# Mutations in a minibinder against a diatom ribose-5-phosphate isomerase

The target is ribose-5-phosphate isomerase from Bacillariophyta.

Target sequence: MIKILLGCDGFGEDLKNAIKTYLLSHNNKQYEVIDYGCCEYYKASATVATELKKLLERNETAFGMLFCGTGMGVSIIANKFEGISAATCENERAVRCARAISDANILCLGGKFTSSEDGIKMADAFLEQEFVQPPKSSEVSTPEWWSEDVENFLKTSKEGIAQVLAAQK

Starting binder sequence: SKLTPEDAEEFIQQAERFLREVERAGTPDEVEEFRRYVEELRRARGNPEAFAEAFRAYVKASDEYRRRRRRAQ

Co-folded model of the target and the binder:
Amino acid sequence: MIKILLGCDGFGEDLKNAIKTYLLSHNNKQYEVIDYGCCEYYKASATVATELKKLLERNETAFGMLFCGTGMGVSIIANKFEGISAATCENERAVRCARAISDANILCLGGKFTSSEDGIKMADAFLEQEFVQPPKSSEVSTPEWWSEDVENFLKTSKEGIAQVLAAQK
Amino acid sequence: SKLTPEDAEEFIQQAERFLREVERAGTPDEVEEFRRYVEELRRARGNPEAFAEAFRAYVKASDEYRRRRRRAQ
């Protein structure tokens, strides 16, 4: 069972509802969709980030998706929460790289820039792509620079990131 | 999990807001098209599977409408 937490502001509401309908129609993939509704972008972002953090601390498989006008405000706010890696993406390649390289746990999309059709493809890619796995699909080729050396670096990079962040406190 | 009655009402309101946008800027045929989508959503209220199908049809049409408007600019 994969928990998917949704939130948006008014500019992202249509895109959120299109993706929510898609995810619920594919319930045979064992999605549990939790929709926190529509409010100011910073409140929606904080709610999803807070609730996702609780789930991750319990070792649950969970992701967030946030929607505003450009996708930028929601990611900026969400990234202020410890344990959250939110990525604003404009296409499937960016989404797959956000998962494969950065282990993003919140997808952020802009309702002003992303059609519902593209947003659905990007949400599906976000949930399919795994960390350290080559970012590819039938429509996205593996980057030329992707190698076993890159994979090995990514496997150990989380420790280095944690050390840098701990030093800032 | 499934679309709830509350989801259905929210999605109908979304489609009704979009219809008002089409009424201001669209052609008579486009207005009639989106009136039909809203009616079909209302009819599917109470049947989550039929509602999801109707909403997907509405979403596809609204994407196409917006795409046409951008080309006309």
């Amino acid at each position: 069972m994969i928990k998917i937490l949704l939130g948006c502001d008014g500019f992202g509401e249509d895109l959120k509802n299109a993706i929510k309908t898609y995810l619920l129609s594919h319930n045979n993939k064992q999605y549990e969709v939790i929709d926190y509704g529509c409010c100011e972008y910073y409140k929606a972002s904080a709610t999803v980030a807070t609730e996702l953090k609780k789930l991750l601390e319990r070792n649950e498989t969970a992701f967030g998706m946030l929607f505003c006008g450009t996708g930028m405000g929601v990611s900026i706010i969400a990234n202020k929460f410890e344990g959250i890696s939110a990525a604003t993406c404009e296409n499937e390649r960016a989404v797959r790289c956000a998962r494969a390289i950065s282990d993003a746990n919140i997808l952020c999309l802009g309702g002003k820039f992303t059609s519902s059709e593209d947003g659905i493809k990007m949400a599906d890619a976000f949930l399919e792509q795994e960390f350290v796995q080559p970012p590819k699909s039938s429509e996205v080729s593996t980057p030329e620079w992707w190698s076993e050396d890159v994979e090995n670096f990514l496997k150990t990079s989380k420790e280095g990131i944690a050390q840098v962040l701990a030093a800032q406190k | 999990s499934k679309l709830t009655p509350e989801d259905a009402e929210e999605f109908i309101q979304q489609a009704e807001r979009f219809l008002r946008e089409v009424e201001r800027a669209g052609t008579p045929d486009e207005v009639e098209e989106f009136r039909r989508y809203v009616e079909e959503l209302r009819r599917a209220r109470g049947n989550p599977e039929a509602f999801a199908e109707a909403f997907r049809a509405y979403v596809k049409a609204s994407d196409e409408y917006r795409r046409r408007r951008r080309r006309a600019q």

All structures and binding effects here are computed, and none is measured.

## The binder's N-terminus and helix 3

The first variant combines Ser1→Tyr and Arg67→His. Ser1 hydrogen-bonds to the backbone of target Val33, and Arg67, in helix 3, forms a salt bridge with target Glu117. The predicted outcome for binding is a decline, and the starting design remains the running best. No reliable binding geometry emerges. Tyrosine may crowd the target's strand, or the mostly neutral histidine may fail to replace the salt bridge.

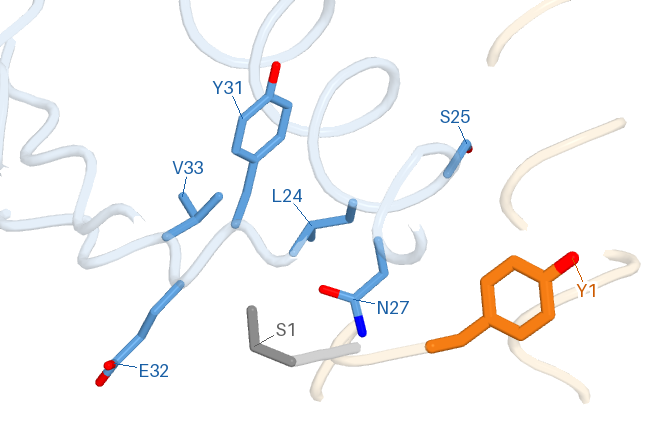
Ser1→Tyr, overlaid on the earlier pose near target Tyr31, Glu32 and Val33, with the old side chain gray, the new one orange and target residues blue. Throughout, dashed lines are the polar contacts of just the one model drawn; the text goes by what most predictions agree on, which may be fewer bonds.

Leu3→Ile and Phe55→Ile alter a loop residue resting on target Leu24 and a helix 3 ring lying against target Asn17 and Thr21. Introducing them is predicted to lower affinity sharply, so neither is kept. The binder's placement becomes uncertain. Both sites stay hydrophobic, which suggests that shape matters: isoleucine branches close to the backbone and may fit poorly at either.

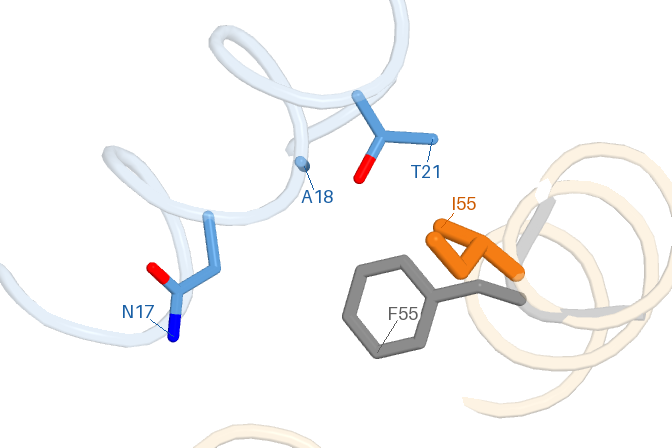
Phe55→Ile, overlaid on the earlier pose beside target Asn17, Ala18 and Thr21.

## The polar face of helix 1

Glu10→Leu, Arg17→Tyr and Ala52→Asn come together. Glu10 pairs with target Lys16 and hydrogen-bonds to Asn17, while lying near the target's like-charged Glu13 and Asp35. Arg17 forms a salt bridge with target Glu13, and Ala52 grazes target Thr21 and Ser25. In the calculations, the combination appears to compromise binding severely, and it is dropped. The complex cannot be modelled with confidence, possibly because helix 1 gives up its charge pairing.

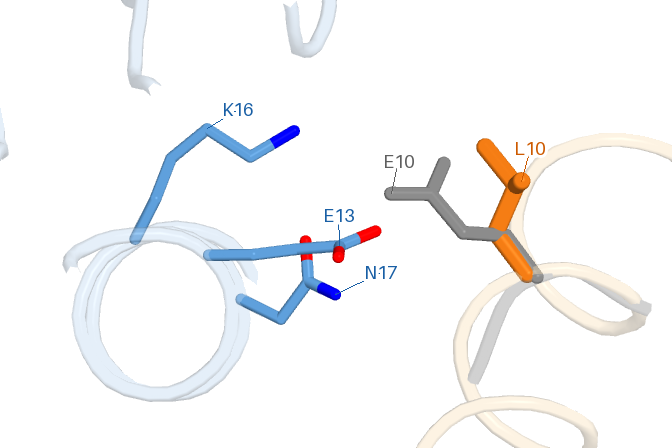
Glu10→Leu, overlaid on the earlier pose with target Glu13, Lys16 and Asn17.

Glu10→Lys reverses the charge beside target Lys16, and Gln14→Leu replaces an amide that hydrogen-bonds to target Asp14 and Asn17. This form of the binder is predicted to grip the target far less tightly and is discarded. It has no dependable pose. Lysine may be repelled by target Lys16, and leucine offers the polar surface no hydrogen bonding.

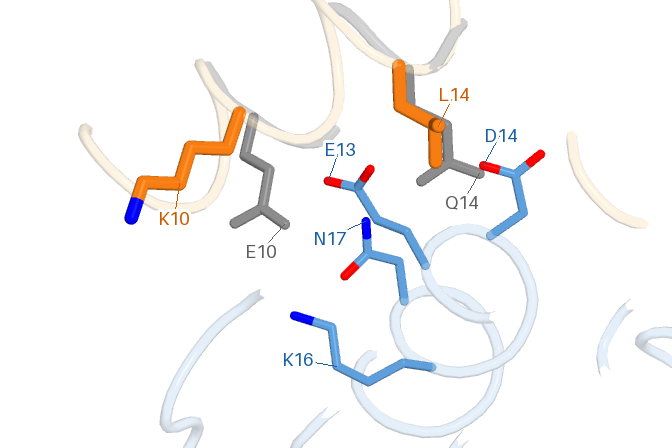
Glu10→Lys and Gln14→Leu, overlaid on the earlier pose with target Glu13, Asp14, Lys16 and Asn17.

The next variant carries Glu10→Arg, Arg17→His and Val59→Gln. The first two residues pair with target Lys16 and Glu13, respectively, while Val59 in helix 3 rests on target Ala18. The computed verdict is strongly unfavorable, and the starting design stands. Docking is again uncertain. A positive charge near the target's lysines, a weakened charge pair and a polar group against alanine could each contribute.

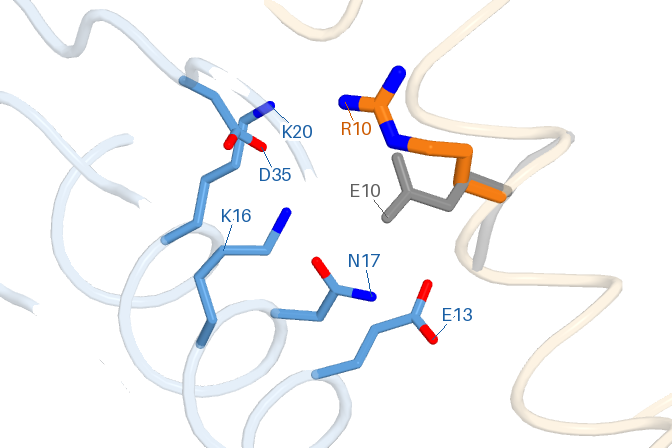
Glu10→Arg, overlaid on the earlier pose among target Glu13, Lys16, Asn17, Lys20 and Asp35.

## Contacts along the target's Asn17–Ser25 helix

Ala52→Gly and Ala54→Val both lie in helix 3. Ala52 brushes target Thr21 and Ser25, whereas Ala54 has no consistent target contact. The predicted outcome is an improvement, and this variant becomes the running best. Gly52 grazes only Thr21, Val54 stays clear of the target, and binder Gln14 loses its hydrogen bond to target Asp14. These contacts do not explain the gain.

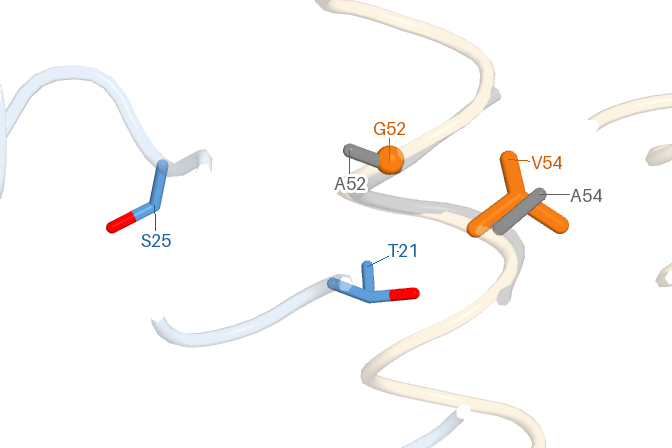
Ala52→Gly and Ala54→Val, with target Thr21 and Ser25.

Lys2→Glu changes a loop residue that only skims target Leu24. It comes with Glu10→Gln, at the acid that contacts target Lys16 and Asn17 but sits close to Glu13. Introducing the pair is predicted to raise affinity greatly, and both enter the running best. Glu2 still skims Leu24, while Gln10 lies against target Asn17 and hydrogen-bonds to Lys20.

The binder's N-terminus also gains backbone hydrogen bonds, from Ser1 to target Tyr31 and from Leu3 to target Leu24, and Leu3 reaches target Thr21. Some helix 3 packing is lost, including Phe55 on target Asn17 and Val59 on target Ala18. A neutral amide may ease repulsion from Glu13 and help the binder reseat, though neither mutation is tested alone.

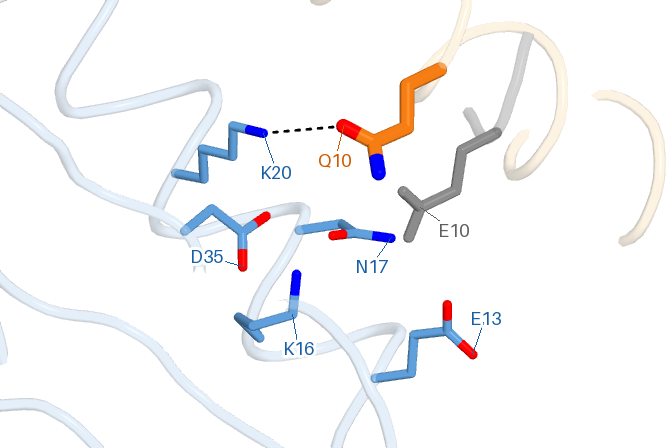
Glu10→Gln among target Glu13, Lys16, Asn17, Lys20 and Asp35.

Leu3→Ile, Gln14→Tyr and Phe55→Asn follow. Leu3 now lies on target Thr21 and Leu24, Gln14 hydrogen-bonds to target Asn17 and the Asp14 backbone, and Phe55 covers target Ala18, Thr21, Tyr22 and Ile120. The modelling indicates that binding is badly compromised, and none is retained. No credible pose results. Small, polar asparagine seems ill suited to that largely nonpolar patch, although the other mutations may also hurt.

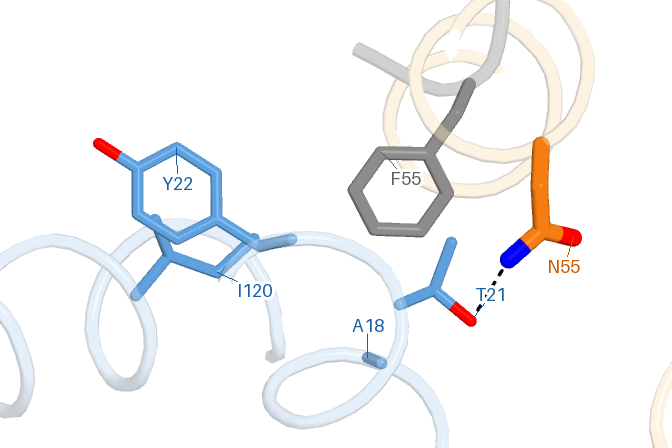
Phe55→Asn beside target Ala18, Thr21, Tyr22 and Ile120.

Phe11→Tyr adds a hydroxyl to the helix 1 ring that rests on target Ala18 and Thr21, and Lys60→His replaces a helix 3 side chain lying along target Glu117. This form is expected to hold the target much less tightly and is set aside. Tyr11 moves to target Asn17, and His60 has no lasting contact. The N-terminal backbone bonds to target Tyr31 and Leu24 disappear, and binder Asp7 nears target Asp35. The hydroxyl may be hard to accommodate, shifting helix 1.

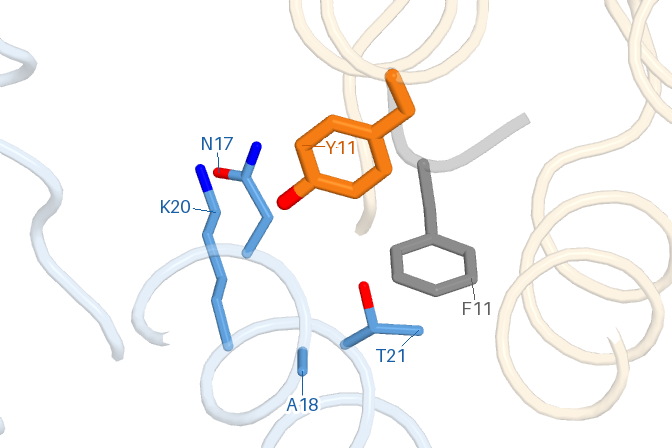
Phe11→Tyr with target Asn17, Ala18, Lys20 and Thr21.

## The edges of the interface

Arg56→Asn, Lys60→Gln and Arg66→Leu remove positive charges from helix 3. Arg56 grazes target Tyr22, Lys60 lies along target Glu117, and Arg66 has no stable partner in the running best. The predicted verdict is heavily unfavorable, and the mutations are not kept. Asn56 hydrogen-bonds to target Ser25, but neither Gln60 nor Leu66 engages the target. The binder shifts and loses its backbone bonds to target Tyr31 and Leu24, perhaps because the contact with Glu117 helps fix its position.

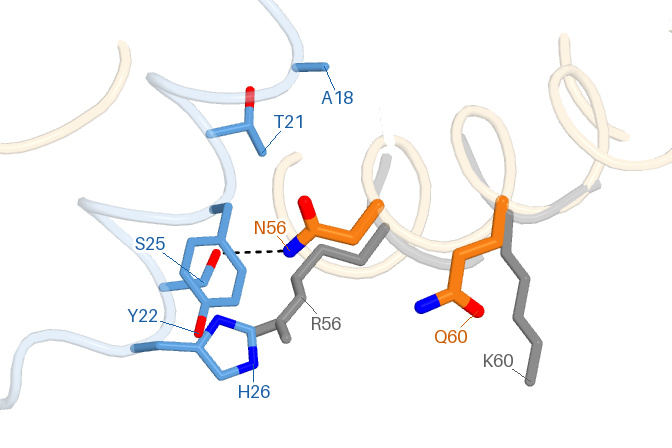
Arg56→Asn and Lys60→Gln, with the old binder overlaid on the new pose near target Ala18, Thr21, Tyr22, Ser25 and His26.

Ser1→Gly and Gln10→Ser shorten two side chains. Ser1 hydrogen-bonds to the backbone of target Tyr31 and Val33, and Gln10 contacts target Asn17 and Lys20. The computed outcome is a steep decline, leaving the running best unchanged. Gly1 only brushes target Leu24 and Asn27, Ser10 only brushes target Glu13 and Asn17, and the binder shifts. Glycine probably loosens the terminus, while serine seems too short to reach Lys20.

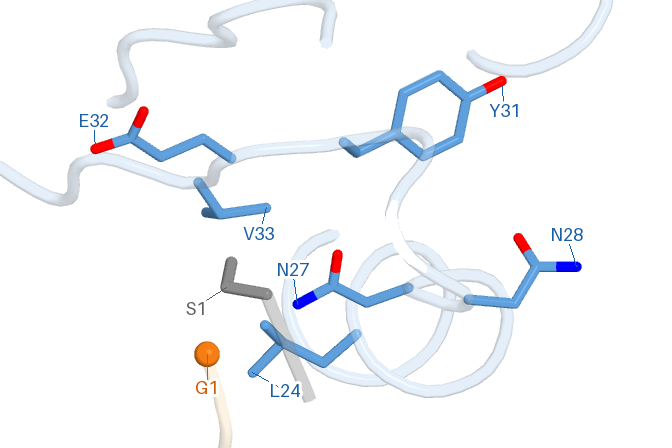
Ser1→Gly near target Leu24, Asn28, Tyr31, Glu32 and Val33.

## The central patch and its neighbors

Phe11→Gln and Phe55→Tyr alter the rings that share target Ala18 and Thr21, with Phe55 also reaching target Tyr22 and Ile120. Introducing them is predicted to lower affinity substantially, and both are dropped. Gln11 keeps only Thr21, and Tyr55 loses Tyr22 and Ile120. Binder Arg56 gains a salt bridge with target Glu117, evidently without compensating. Polar groups appear poorly suited to this patch.

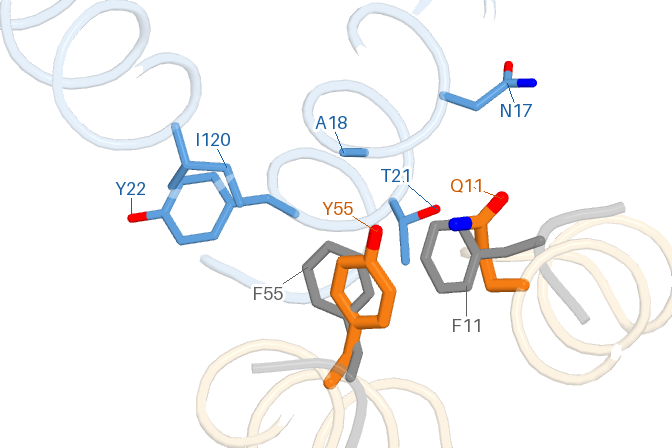
Phe55→Tyr and Phe11→Gln with target Asn17, Ala18, Thr21, Tyr22 and Ile120.

Glu2→Asp shortens the residue skimming target Leu24, and Gln14→Arg replaces the amide bonded to target Asp14 and Asn17. The pair appears, computationally, to weaken binding considerably and is not carried forward. Asp2 makes only glancing contacts. Arg14 forms salt bridges with target Glu13 and Asp14, but Gln14's hydrogen bonds are gone, Gln10 releases target Lys20, and Phe11 leaves target Ala18. The longer side chain may gain its charge pairs at the expense of helix 1's fit.

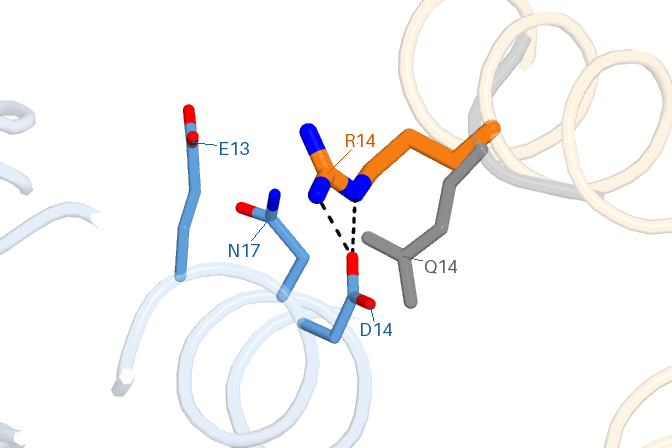
Gln14→Arg with target Glu13, Asp14 and Asn17.

Gln10→Glu restores the acid at a position touching target Asn17 and Lys20, while Phe55→Leu replaces the ring spanning target Ala18, Thr21, Tyr22 and Ile120. This form is predicted to grip about as tightly, and the running best stays as it is. Glu10 forms a salt bridge with Lys20, and Leu55 retains Thr21 and Tyr22. Leucine may preserve enough nonpolar packing, or the salt bridge may offset a loss.

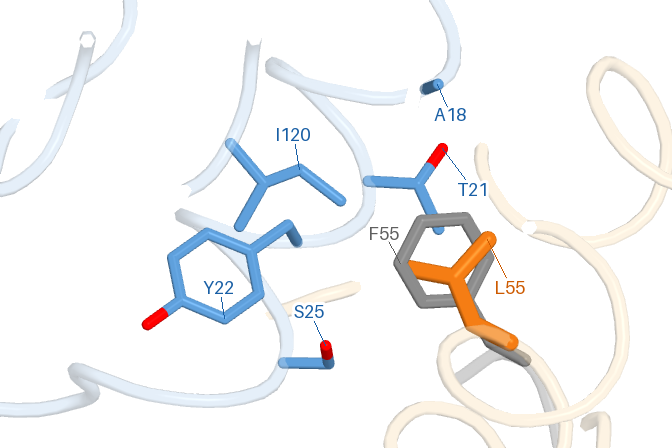
Phe55→Leu with target Ala18, Thr21, Tyr22, Ser25 and Ile120.

## Helix 3 along target Ser116, Glu117 and His26

Phe55→Glu places a charge where the ring covers the central patch. It is paired with Asp63→Pro, at a residue that hydrogen-bonds to the backbone of target Ser116 and Glu117 despite sharing Glu117's charge. The predicted verdict is strongly unfavorable, and both are discarded. No trustworthy complex is obtained. Burying a carboxylate is probably costly, and proline cannot make Asp63's side-chain bonds and may distort the helix.

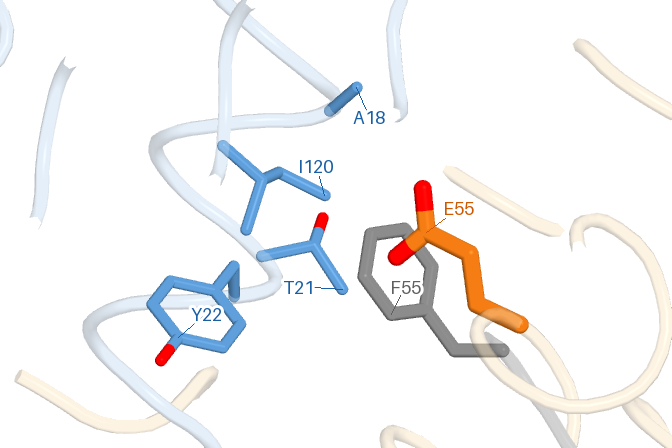
Phe55→Glu, overlaid on the earlier pose with target Ala18, Thr21, Tyr22 and Ile120.

Gln10→Glu now accompanies Val59→Leu and Lys60→Arg. Gln10 contacts target Asn17 and Lys20, Val59 rests on target Ser116 and Glu117, and Lys60 lies along Glu117. The modelled outcome is a large decline, and none is kept. Glu10 pairs with target Lys16, near the acidic Glu13 and Asp35, as in the starting design. Leu59 trades Glu117 for target Ala18, Arg60 disengages, and Leu3 loses its grip on target Thr21 and Leu24. Since Glu10 was tolerated alongside Leu55, the larger helix 3 residues may be responsible.

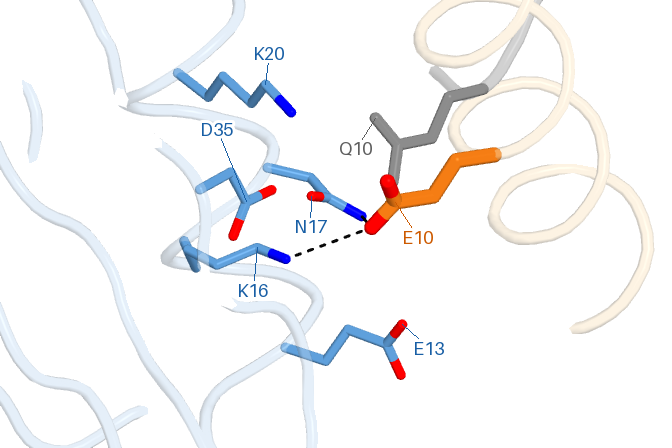
Gln10→Glu among target Glu13, Lys16, Asn17, Lys20 and Asp35.

Glu23→Gln in helix 1 and Arg45→Lys in helix 2 change residues with no regular target contact, while Arg56→Asp changes one that grazes target Tyr22. Introducing all three is predicted to raise affinity, and the variant becomes the running best. Asp56 hydrogen-bonds to target His26, whereas Gln23 and Lys45 remain out of contact. A short carboxylate is a plausible partner for histidine, but its contribution is not isolated.

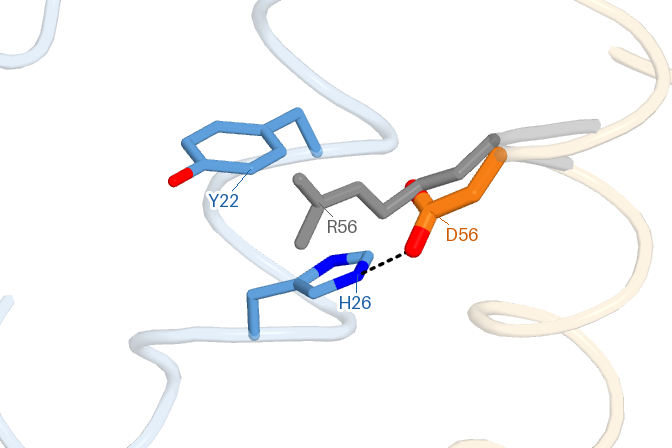
Arg56→Asp with target Tyr22 and His26.

## What the predictions favor

That variant is the overall best. It carries Lys2→Glu, Glu10→Gln, Glu23→Gln, Arg45→Lys, Ala52→Gly, Ala54→Val and Arg56→Asp, and is predicted to bind far better than the starting design, through a confidently modelled interface.

Final binder sequence: SELTPEDAEQFIQQAERFLREVQRAGTPDEVEEFRRYVEELRRAKGNPEAFGEVFDAYVKASDEYRRRRRRAQ

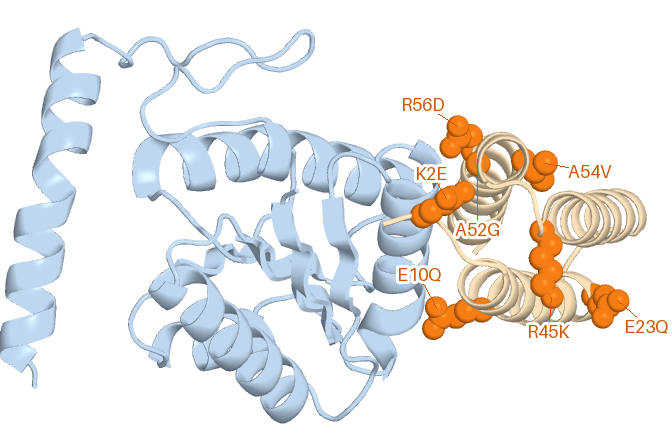
The final complex, with the target pale blue, the binder pale orange and side chains that differ from the start as orange spheres.

Because every variant combines mutations, preferences at single positions are inferences. The predictions favor a nonpolar center, with binder Phe11 and Phe55 over target Ala18 and Thr21, and Phe55 extending to Tyr22 and Ile120. Leucine can be tolerated at binder position 55. At one end, binder Ser1 and Leu3 hold the target's backbone around Leu24 and Tyr31. At the other, compact Val59, Lys60 and hydrogen-bonding Asp63 meet target Ser116 and Glu117.

Along the polar rim, the models favor glutamine at binder positions 10 and 14 beside target Asn17, with glutamate at 10 workable in some settings. In the final complex, binder Asp7 pairs with target Lys20, Arg17 with target Asp14, and Asp56 with target His26.

The predictions argue against polar side chains at binder positions 11 and 55, isoleucine at 3, positive charge at 10, proline at 63, and replacing Ser1, Gln14 or Lys60. A new salt bridge or hydrogen bond seems a poor trade when it comes at the cost of central packing or the N-terminal backbone contacts.